Fitting a nanobody to a greasy helical face with a polar rim

A small helical protein can offer a binder a difficult surface. Here the site is largely nonpolar, built from alanines, leucines and aromatic rings, yet polar and charged groups are scattered around it. A binder has to cover the greasy patches without crowding them, and still give the polar groups something to pair with. The target is a Nif11 domain-containing protein from Synechococcales, and the binder is a nanobody. All the structures, and all the judgments of binding, are computer predictions; nothing here was measured.

The target sequence, which may be one domain of the protein, is: MASDQFYLFAALASFSTEIQEKLRRVQTPEAILEIAAQHGYEITLEQLSYYADRLNGEHWIWVNKGEAWRKRFFAKERQLDLQSA

The starting nanobody is: QVQLQESGGGSVQAGGSLTLSCAASGYDDDLDYMGWFRQAPGKENEGVAAILIGSGGTTYADSVKGRFTISRDNAKDTVYLRMNSLKPEDTAIYYCASNNLIISIFGNFKYWGQGTQVTVSS

Predicted complex (target, then binder):
Amino acid sequence: MASDQFYLFAALASFSTEIQEKLRRVQTPEAILEIAAQHGYEITLEQLSYYADRLNGEHWIWVNKGEAWRKRFFAKERQLDLQSA
Amino acid sequence: QVQLQESGGGSVQAGGSLTLSCAASGYDDDLDYMGWFRQAPGKENEGVAAILIGSGGTTYADSVKGRFTISRDNAKDTVYLRMNSLKPEDTAIYYCASNNLIISIFGNFKYWGQGTQVTVSS
């Protein structure tokens, strides 16, 4: 289902201080999906991961942390308890 | 080079209405979305509304939701902000802004107008 909901959420995040504060505190990509849903936007991990290297706002937790950090944040292995420290 | 020109600002009484226009020129086929920002004296610049050029989808800051409407003329490179039920808190310089790719906007809008003053008196 192609939709503009991801773009609309990204635009809202660019100027909503409420959403930016929530986004700065996320620990997982799924938490971002929850924030979007709370504001009426249905987005997917695939969309978020696909666009992540093009999202430049500092409210996105991976911005300025490098490609390796970003890829680990979105990796399926993050969701496995085996990698918890 | 995309150039943006705002118009329609002015003074109104609280409860009144005003419509701002933003005319784009240059490479408007490359625009992904356009939006309005505002800056009141002594305050940071804040986003007001945005519209996606392709789908026409819109989003609004909570402070203006239900009172302001962003729209686009499909035949023109013009975006409008219809502002109803204006409050003194809406007093600000209003800026039109645009980006030709979504990725550039997530920290900054690439193209900005010069601003138009909106003053709402009680």
């Amino acid at each position: 289902m192609a939709s503009d909901q991801f773009y609309l959420f990204a635009a809202l995040a660019s100027f909503s201080t409420e959403i930016q504060e929530k986004l700065r505190r996320v620990q997982t990509p799924e938490a971002i999906l929850e924030i979007a849903a709370q504001h009426g936007y249905e987005i997917t991990l695939e969309q978020l991961s696909y666009y992540a290297d093009r999202l430049n706002g500092e409210h996105w937790i991976w911005v300025n942390k490098g490609e390796a950090w970003r890829k680990r944040f979105f990796a399926k292995e993050r969701q496995l308890d085996l990698q918890s420290a | 080079q995309v150039q943006l020109q705002e118009s329609g600002g002015g003074s109104v009484q609280a409860g009144g209405s005003l419509t701002l226009s933003c005319a784009a020129s240059g490479y408007d086929d490359d625009l992904d979305y356009m939006g309005w920002f505002r800056q009141a004296p002594g305050k940071e610049n804040e986003g007001v509304a945005a519209i996606l050029i392709g789908s026409g989808g819109t989003t609004y800051a909570d402070s203006v939701k239900g009172r302001f409407t962003i729209s686009r003329d499909n035949a023109k490179d013009t975006v409008y902000l219809r502002m109803n039920s204006l409050k003194p808190e809406d007093t600000a310089i209003y800026y039109c802004a645009s980006n030709n790719l979504i990725i550039s906007i997530f920290g900054n809008f690439k193209y900005w107008g010069q601003g138009t003053q909106v003053t709402v008196s009680s």

Residues are numbered sequentially along each chain, so the nanobody numbers are not those of a standard antibody scheme. The target's site combines helix residues, among them Asp4, Tyr7, Leu8, Ala11 and Phe15, with a loop around Arg54, Leu55 and Asn56. In the starting model, binder Leu52 lies against Asp4, Tyr7 and Leu8, while binder Ser55 hydrogen-bonds to Asp4. Binder Thr59 covers Leu8 and Phe15 and hydrogen-bonds to Tyr41. From CDR3, the binder's third variable loop, Phe106 reaches Ala10 and Leu55. This starting nanobody is the first baseline.

The first design carries Tyr33→Met + Ile105→Gly. Tyr33, in CDR1, rests on target Ala11, while Ile105, in CDR3, has no steady partner. The pair is predicted to be advantageous, and the design becomes the baseline. Met33 now touches both Tyr7 and Ala11, and Gly105 only grazes Arg54 and Asn56. Nearby, binder Phe106 gains contact with Tyr51 and a backbone-to-backbone hydrogen bond with Arg54. A flexible, nonpolar methionine probably suits the Tyr7 and Ala11 surface, though the two mutations cannot be separated.

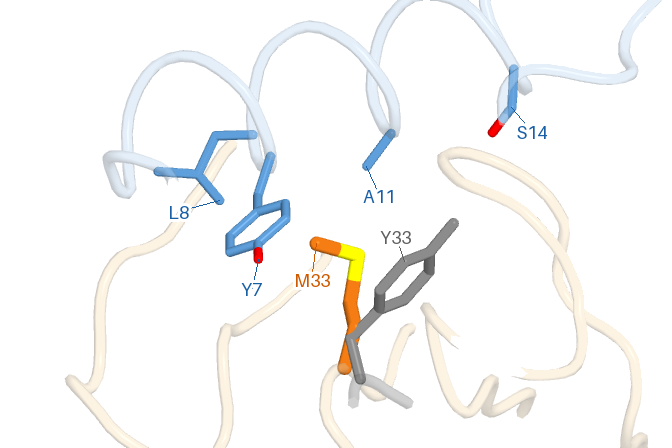
Tyr33→Met, with the old side chain in gray, the new one in orange and target residues Tyr7, Leu8, Ala11 and Ser14 in blue. Dashes in these pictures mark polar contacts in a single prediction; the text follows the consensus of the predictions, so the two can differ.

The next design combines Thr58→Val + Thr59→Asn + Gly107→Arg. Thr58 brushes Leu8 and Tyr41; Thr59 sits on Leu8 and hydrogen-bonds to Tyr41; the backbone of Gly107 hydrogen-bonds to Ser14. Predicted binding is reduced, and the baseline stays. The model gives no reliable placement for the new residues, so their contacts cannot be read. One possible contributor is the large, charged arginine that replaces a glycine.

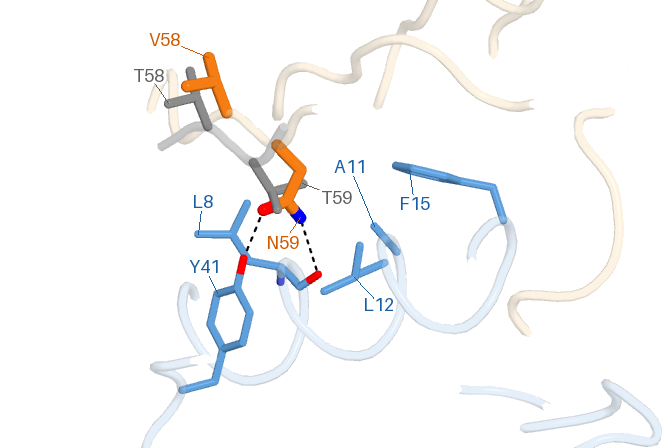
Thr59→Asn and Thr58→Val near target residues Leu8, Ala11, Leu12, Phe15 and Tyr41.

Thr59→Ile + Leu101→Val come next. Thr59 has the contacts just described, and Leu101, in CDR3, lies on Tyr7. The predicted effect is positive, and both mutations enter the baseline. Ile59 gives up the hydrogen bond to Tyr41 but spreads over Leu8, Ala11, Leu12 and Phe15, while Val101 keeps its contact with Tyr7. Binder Asp32 also comes to rest on Tyr7, and Phe106 reaches Ala2. The added nonpolar contact at position 59 plausibly outweighs the lost hydrogen bond.

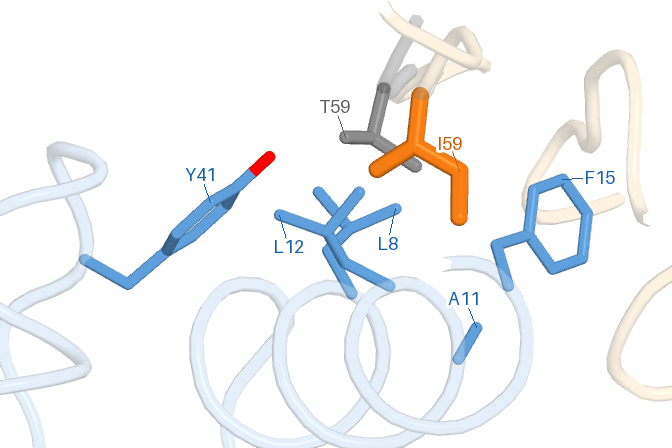
Thr59→Ile beside target residues Leu8, Ala11, Leu12, Phe15 and Tyr41.

Asp32→Pro + Ala50→Thr change one residue in CDR1 and one in CDR2. Asp32 touches Tyr7, and Ala50 is set against the ring of Phe15. The pair is predicted to be severely damaging, and the baseline is kept. Neither new residue can be placed with confidence. Threonine is both larger and more polar than alanine, which may suit the space beside Phe15 poorly, but the proline could be equally responsible.

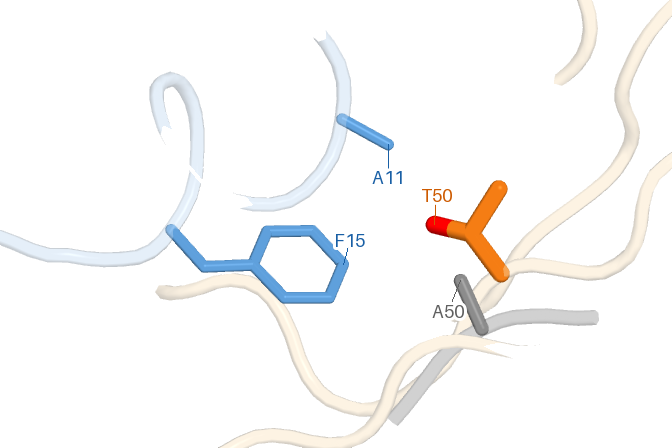
Ala50→Thr close to target residues Ala11 and Phe15.

Ala50→Val + Leu52→Phe keep both positions nonpolar but add bulk. Ala50 contacts Phe15, and Leu52 covers Asp4, Tyr7 and Leu8. The design is computed to be strongly unfavorable, so the baseline does not move. No dependable arrangement emerges for either side chain. Excess size is a reasonable suspect, since the nonpolar character is preserved.

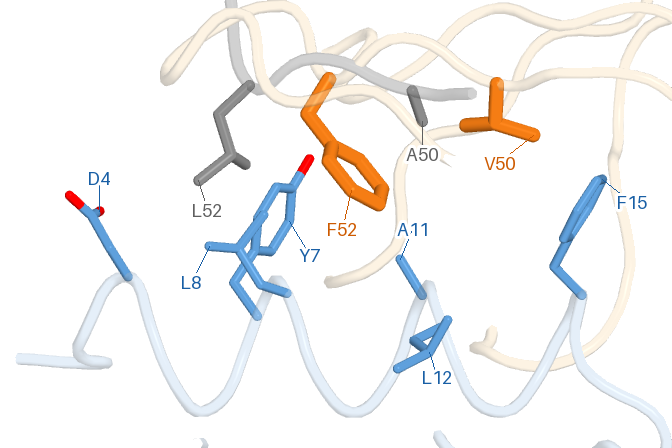
Leu52→Phe and Ala50→Val among target residues Asp4, Tyr7, Leu8, Ala11, Leu12 and Phe15.

Leu52→Ile + Thr58→Tyr + Phe106→Leu follow. Leu52 has its usual three partners and Thr58 makes only light contact. Phe106 is a hub, touching Ala2, Phe6, Tyr7, Tyr51, Arg54 and Leu55 and pairing backbone to backbone with Arg54. Predicted binding is sharply reduced, and the baseline is unchanged. Ile52 keeps Tyr7 and Leu8 but not Asp4, and Tyr58 merely skims Leu8. Leu106 retains Leu55, adds Ala10 and makes a backbone hydrogen bond to Ser14, but loses the rest; Asp32 also leaves Tyr7. Leucine lacks the aromatic ring of phenylalanine, which may explain part of the loss.

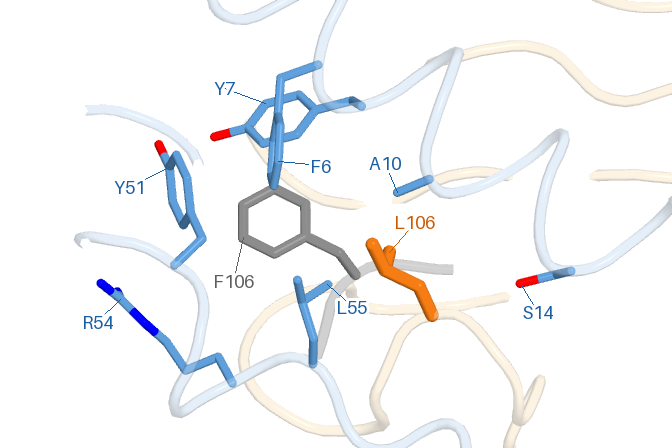
Phe106→Leu near target residues Phe6, Tyr7, Ala10, Ser14, Tyr51, Arg54 and Leu55.

Val101→Pro + Ser104→Pro place two prolines in CDR3. Val101 rests on Tyr7, and the backbone of Ser104 hydrogen-bonds to Asn56. The predicted effect is strongly negative, and the baseline is retained. Pro101 has no lasting contact; Pro104 touches Arg54 but no longer bonds to Asn56. Asp32 separates from Tyr7, and Phe106 loses both Ala2 and its backbone pairing with Arg54. Proline's rigidity probably disturbs the loop.

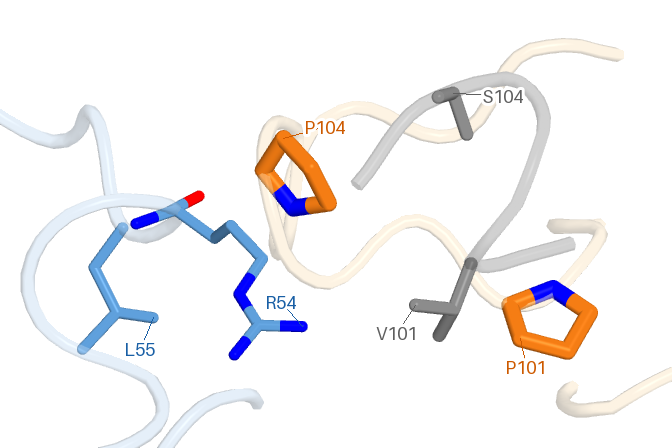
Ser104→Pro and Val101→Pro, with the old binder laid onto the new pose, near target residues Arg54 and Leu55.

Leu52→Phe + Phe106→Leu exchange side-chain types at two contact points. As before, Leu52 meets Asp4, Tyr7 and Leu8, and Phe106 bridges the helix residues and the Arg54 loop. This combination is predicted to be highly damaging, and the baseline remains. Neither replacement has a trustworthy pose. The exchange puts a larger side chain at 52 and a smaller one at 106, a likely mismatch at one or both places.

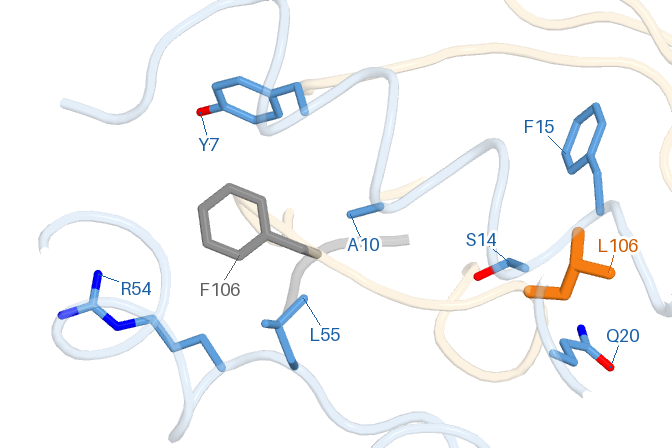
Phe106→Leu, laid onto the earlier design's pose, near target residues Tyr7, Ala10, Ser14, Phe15, Gln20, Arg54 and Leu55.

Ala50→Ser + Thr58→Ile are smaller changes. Ala50 lies on Phe15, and Thr58 grazes Leu8 and Tyr41. Predicted binding nevertheless drops a great deal, and the baseline holds. Ser50 has only a faint touch on Phe15, Ile58 only a faint one on Leu8, and Phe106 loses Ala2. Serine's polarity may sit badly against an aromatic ring, but these modest shifts do not fully explain so large a fall.

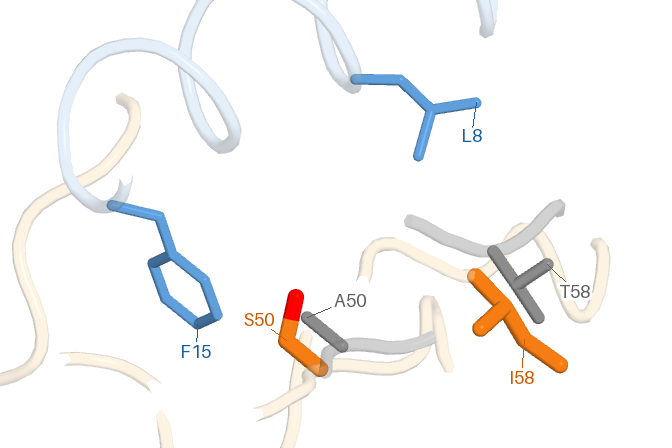
Ala50→Ser and Thr58→Ile beside target residues Leu8 and Phe15.

Ala50→Pro + Gly57→Glu + Gly105→Phe alter three small residues. Ala50 contacts Phe15, binder Gly57 brushes Leu8, and Gly105 skims Arg54 and Asn56. The trio is computed to be very unfavorable, and the baseline stands. None of the three settles into a believable position. All are bulkier than what they replace, so crowding is plausible, without showing which matters most.

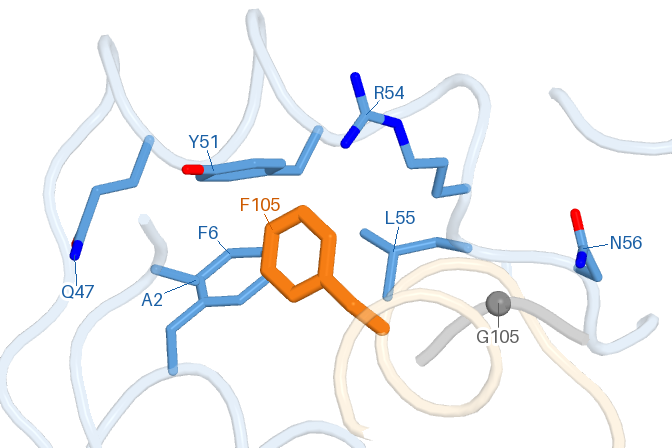
Gly105→Phe, laid onto the earlier design's pose, near target residues Ala2, Phe6, Gln47, Tyr51, Arg54, Leu55 and Asn56.

In Ser55→Leu + Phe109→Tyr, a polar residue becomes nonpolar and an aromatic one gains a hydroxyl. Ser55 hydrogen-bonds to Asp4, and Phe109 lies on Phe15. The design is predicted to be badly damaging and is not carried forward. Leu55 now touches Asp4 and Tyr7, while Tyr109 hydrogen-bonds to Ser14 instead of covering Phe15. The whole pose shifts: Ile102 gains Tyr7, but Asp32 loses Tyr7, Leu52 loses Asp4 and Ile59 loses Leu8. Leucine cannot replace serine's hydrogen bond to the charged Asp4, a probable part of the cost.

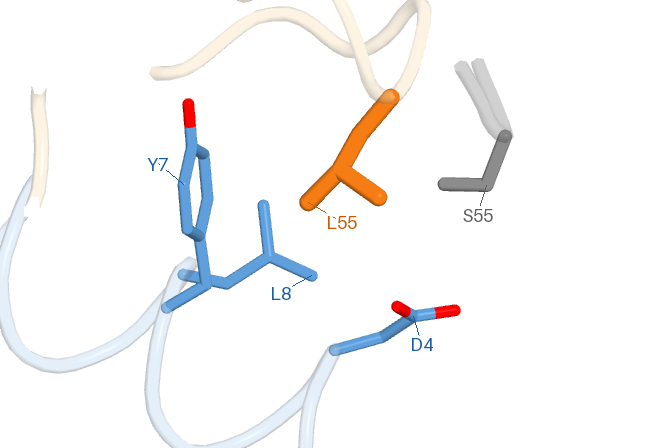
Ser55→Leu at target residues Asp4, Tyr7 and Leu8.

Asp32→Tyr + Leu52→Lys bring a positive charge near Asp4. Asp32 contacts Tyr7, and Leu52 covers Asp4, Tyr7 and Leu8. Predicted binding is reduced, and the baseline persists. Lys52 does form a salt bridge with Asp4 and still touches Tyr7, but Leu8 is lost, and Tyr32 finds no steady partner. The new charge pairing apparently does not make up for the contacts given up.

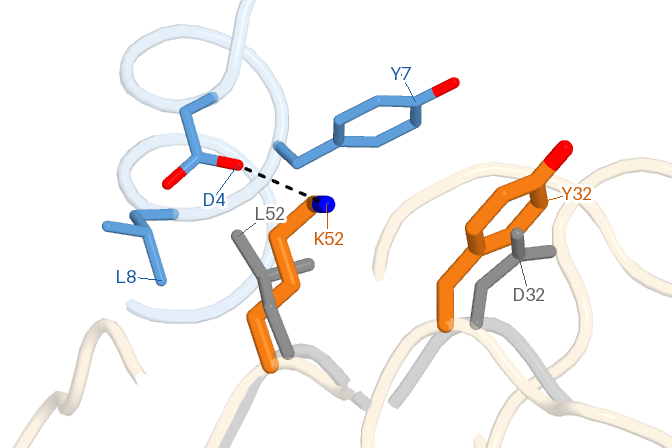
Leu52→Lys and Asp32→Tyr near target residues Asp4, Tyr7 and Leu8.

Asp32→Thr + Ser55→Ala + Gly105→Ser affect all three variable loops. Asp32 touches Tyr7, Ser55 hydrogen-bonds to Asp4, and Gly105 grazes Arg54 and Asn56. The predicted effect is heavily negative, leaving the baseline in place. Thr32 has no stable contact, and Ala55 just brushes Asp4. Ser105 gains a hydrogen bond to Asn56, but the backbone bond from Ser104 to that residue disappears, as does Phe106's contact with Ala2. Alanine's inability to hydrogen-bond through its side chain likely contributes.

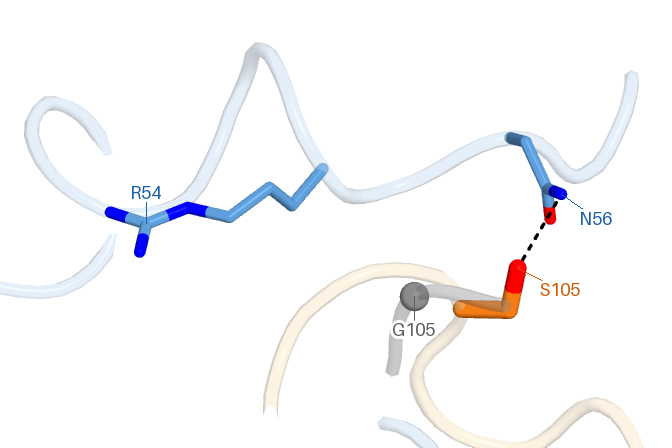
Gly105→Ser at target residues Arg54 and Asn56.

Ala50→Lys + Thr58→His + Ile59→Phe all fall in CDR2. Ala50 sits on Phe15, Thr58 makes slight contact with Leu8 and Tyr41, and Ile59 covers Leu8, Ala11, Leu12 and Phe15. The set is predicted to be profoundly damaging, and the baseline survives. The model offers no secure placement for any of them. A long, charged lysine is an improbable match for the spot beside Phe15, though its companions may share the blame.

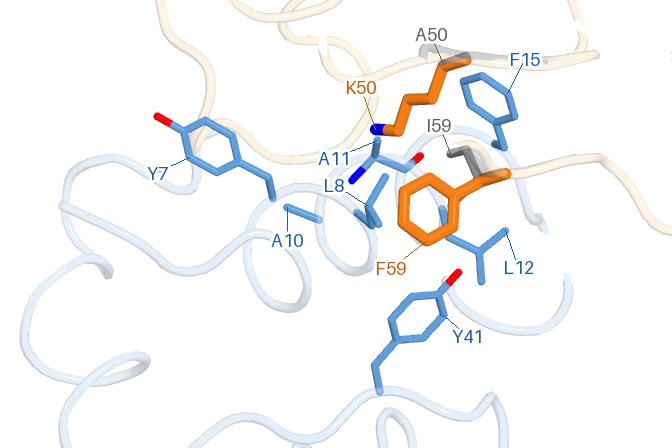
Ile59→Phe and Ala50→Lys, laid onto the earlier design's pose, near target residues Tyr7, Leu8, Ala10, Ala11, Leu12, Phe15 and Tyr41.

Met33→Ile + Leu52→Ile + Thr58→Tyr follow. Met33 rests on Ala11, Leu52 on Asp4, Tyr7 and Leu8, and Thr58 hardly engages. The design is computed to be markedly unfavorable, and the baseline is preserved. With no reliable pose for the new residues, the contacts offer no explanation.

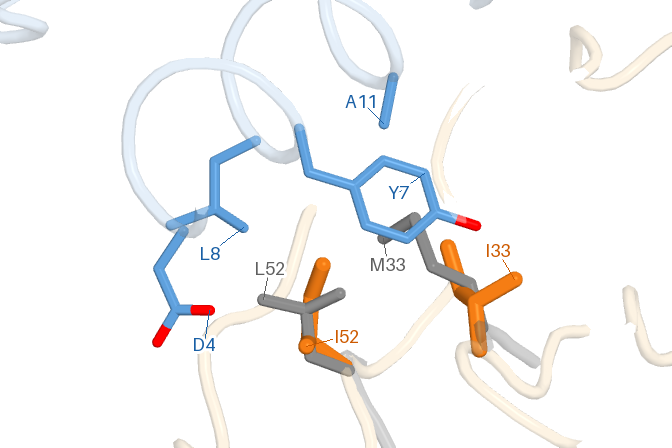
Leu52→Ile and Met33→Ile among target residues Asp4, Tyr7, Leu8 and Ala11.

Asp32→Ser + Gly105→Val come next. Asp32 touches Tyr7, and Gly105 lightly meets Arg54 and Asn56. Predicted binding is greatly reduced, so the baseline carries on. Neither Ser32 nor Val105 holds a steady contact, and Phe106 loses Ala2, its contact with Arg54 and its backbone bond there. Valine's added bulk next to Phe106 may disturb that part of CDR3, but Ser32 is not ruled out.

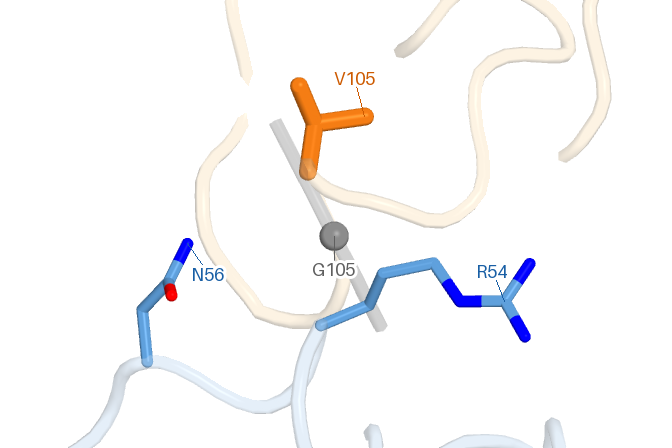
Gly105→Val near target residues Arg54 and Asn56.

Leu52→Phe + Ser104→Thr + Phe106→Met change three contact residues. Leu52 covers Asp4, Tyr7 and Leu8; Ser104 bonds through its backbone to Asn56; Phe106 spans Ala2, Phe6, Tyr7, Tyr51, Arg54 and Leu55. The combination is predicted to be extremely damaging, and the baseline is not replaced. No new side chain is confidently placed. Methionine is nonpolar but not aromatic, so it may be a poor stand-in for Phe106.

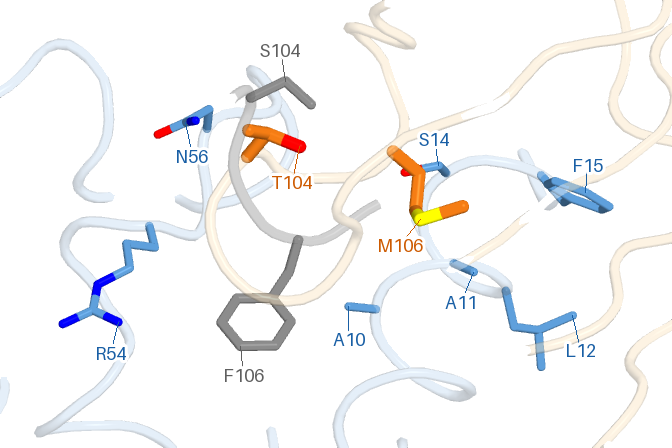
Phe106→Met and Ser104→Thr, laid onto the earlier design's pose, near target residues Ala10, Ala11, Leu12, Ser14, Phe15, Arg54 and Asn56.

Leu52→Ile + Ile59→Thr + Asn108→Glu include a return to the original residue at 59. Leu52 has its three familiar partners, Ile59 covers Leu8, Ala11, Leu12 and Phe15, and Asn108 has no steady contact. The trio is predicted to be advantageous and becomes the baseline. Ile52 keeps Asp4, Tyr7 and Leu8. Thr59 holds Leu8 and Phe15 and regains its hydrogen bond to Tyr41, while the side chain of Glu108 hydrogen-bonds to the backbone of target Gly57. Phe109 gains Ala11, and Phe106 loses Leu55. The two new polar contacts may help offset the nonpolar area surrendered at 59.

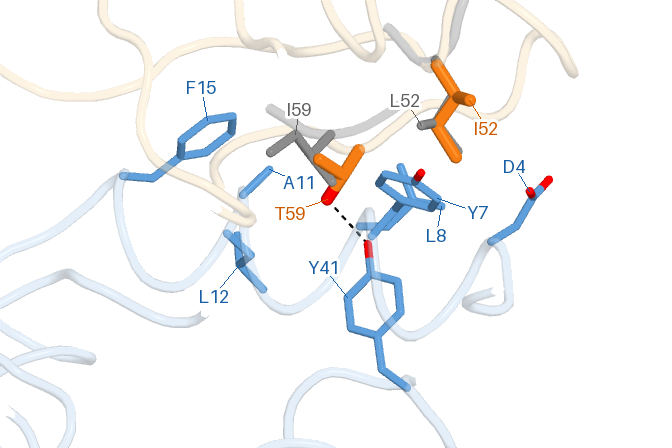
Ile59→Thr and Leu52→Ile among target residues Asp4, Tyr7, Leu8, Ala11, Leu12, Phe15 and Tyr41.

Gly57→Gln + Gly107→Pro + Glu108→Ile start from that design. Binder Gly57 skims Leu8, the backbone of Gly107 hydrogen-bonds to Ser14, and Glu108 bonds to target Gly57. The predicted effect is severely negative, and the baseline stays as it is. Gln57 and Met33 both gain Leu8, and Ile108 reaches Ala10. Against that, Pro107 has no steady contact, the bond from Ser104 to Asn56 is gone, and Phe106 leaves Phe6 and Tyr7. Isoleucine cannot reproduce glutamate's side-chain hydrogen bond, one likely loss among several.

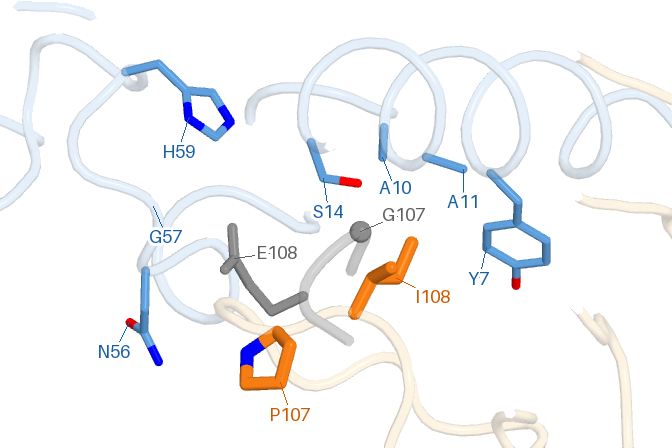
Glu108→Ile and Gly107→Pro near target residues Tyr7, Ala10, Ala11, Ser14, Asn56, Gly57 and His59.

The best design overall is therefore the one that introduced Ile52, Thr59 and Glu108. It differs from the starting nanobody by Tyr33→Met, Leu52→Ile, Leu101→Val, Ile105→Gly and Asn108→Glu, and its predicted binding is far better. Its sequence is: QVQLQESGGGSVQAGGSLTLSCAASGYDDDLDMMGWFRQAPGKENEGVAAIIIGSGGTTYADSVKGRFTISRDNAKDTVYLRMNSLKPEDTAIYYCASNNVIISGFGEFKYWGQGTQVTVSS

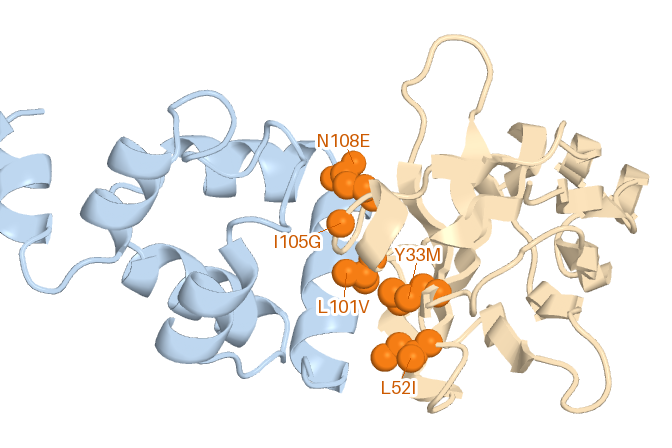
The whole final complex, with the target in pale blue, the binder in pale orange and the side chains that differ from the start as orange spheres.

What, then, does this target want from a binder? Every mutation was tested in company, so these lessons are what the predictions favor, not proven rules. At 106, the predictions favor phenylalanine, whose contacts link the helical face to Tyr51 and Arg54; leucine and methionine appear only in failing designs, always alongside a change at 52. At 50, beside Phe15, they favor small, nonpolar alanine: threonine, valine, serine, proline and lysine all accompany large losses.

Position 52 wants a medium-sized aliphatic side chain over Tyr7 and Leu8. Leucine and isoleucine both appear in favored designs, although isoleucine also occurs in failing ones; phenylalanine and lysine occur only in failing ones. Position 59 accepts either threonine, which reaches Tyr41, or isoleucine, which covers more nonpolar surface, while asparagine and phenylalanine fare poorly in combination. Methionine at 33 and valine at 101 suit the surface around Tyr7.

The polar rim needs more specific partners. Ser55 serves Asp4, Glu108 serves the backbone of target Gly57, and Asp32 meets Tyr7; no replacement tried at 32 or 55 belongs to a favored design. In CDR3, the backbones of Ser104 and Gly107 bond to Asn56 and Ser14, and the predictions favor leaving both residues alone. Glycine also looks the safest choice at 105. Above all, avoid bulk or charge beside Phe15, prolines in CDR3, and trading an established network of contacts for a single new one.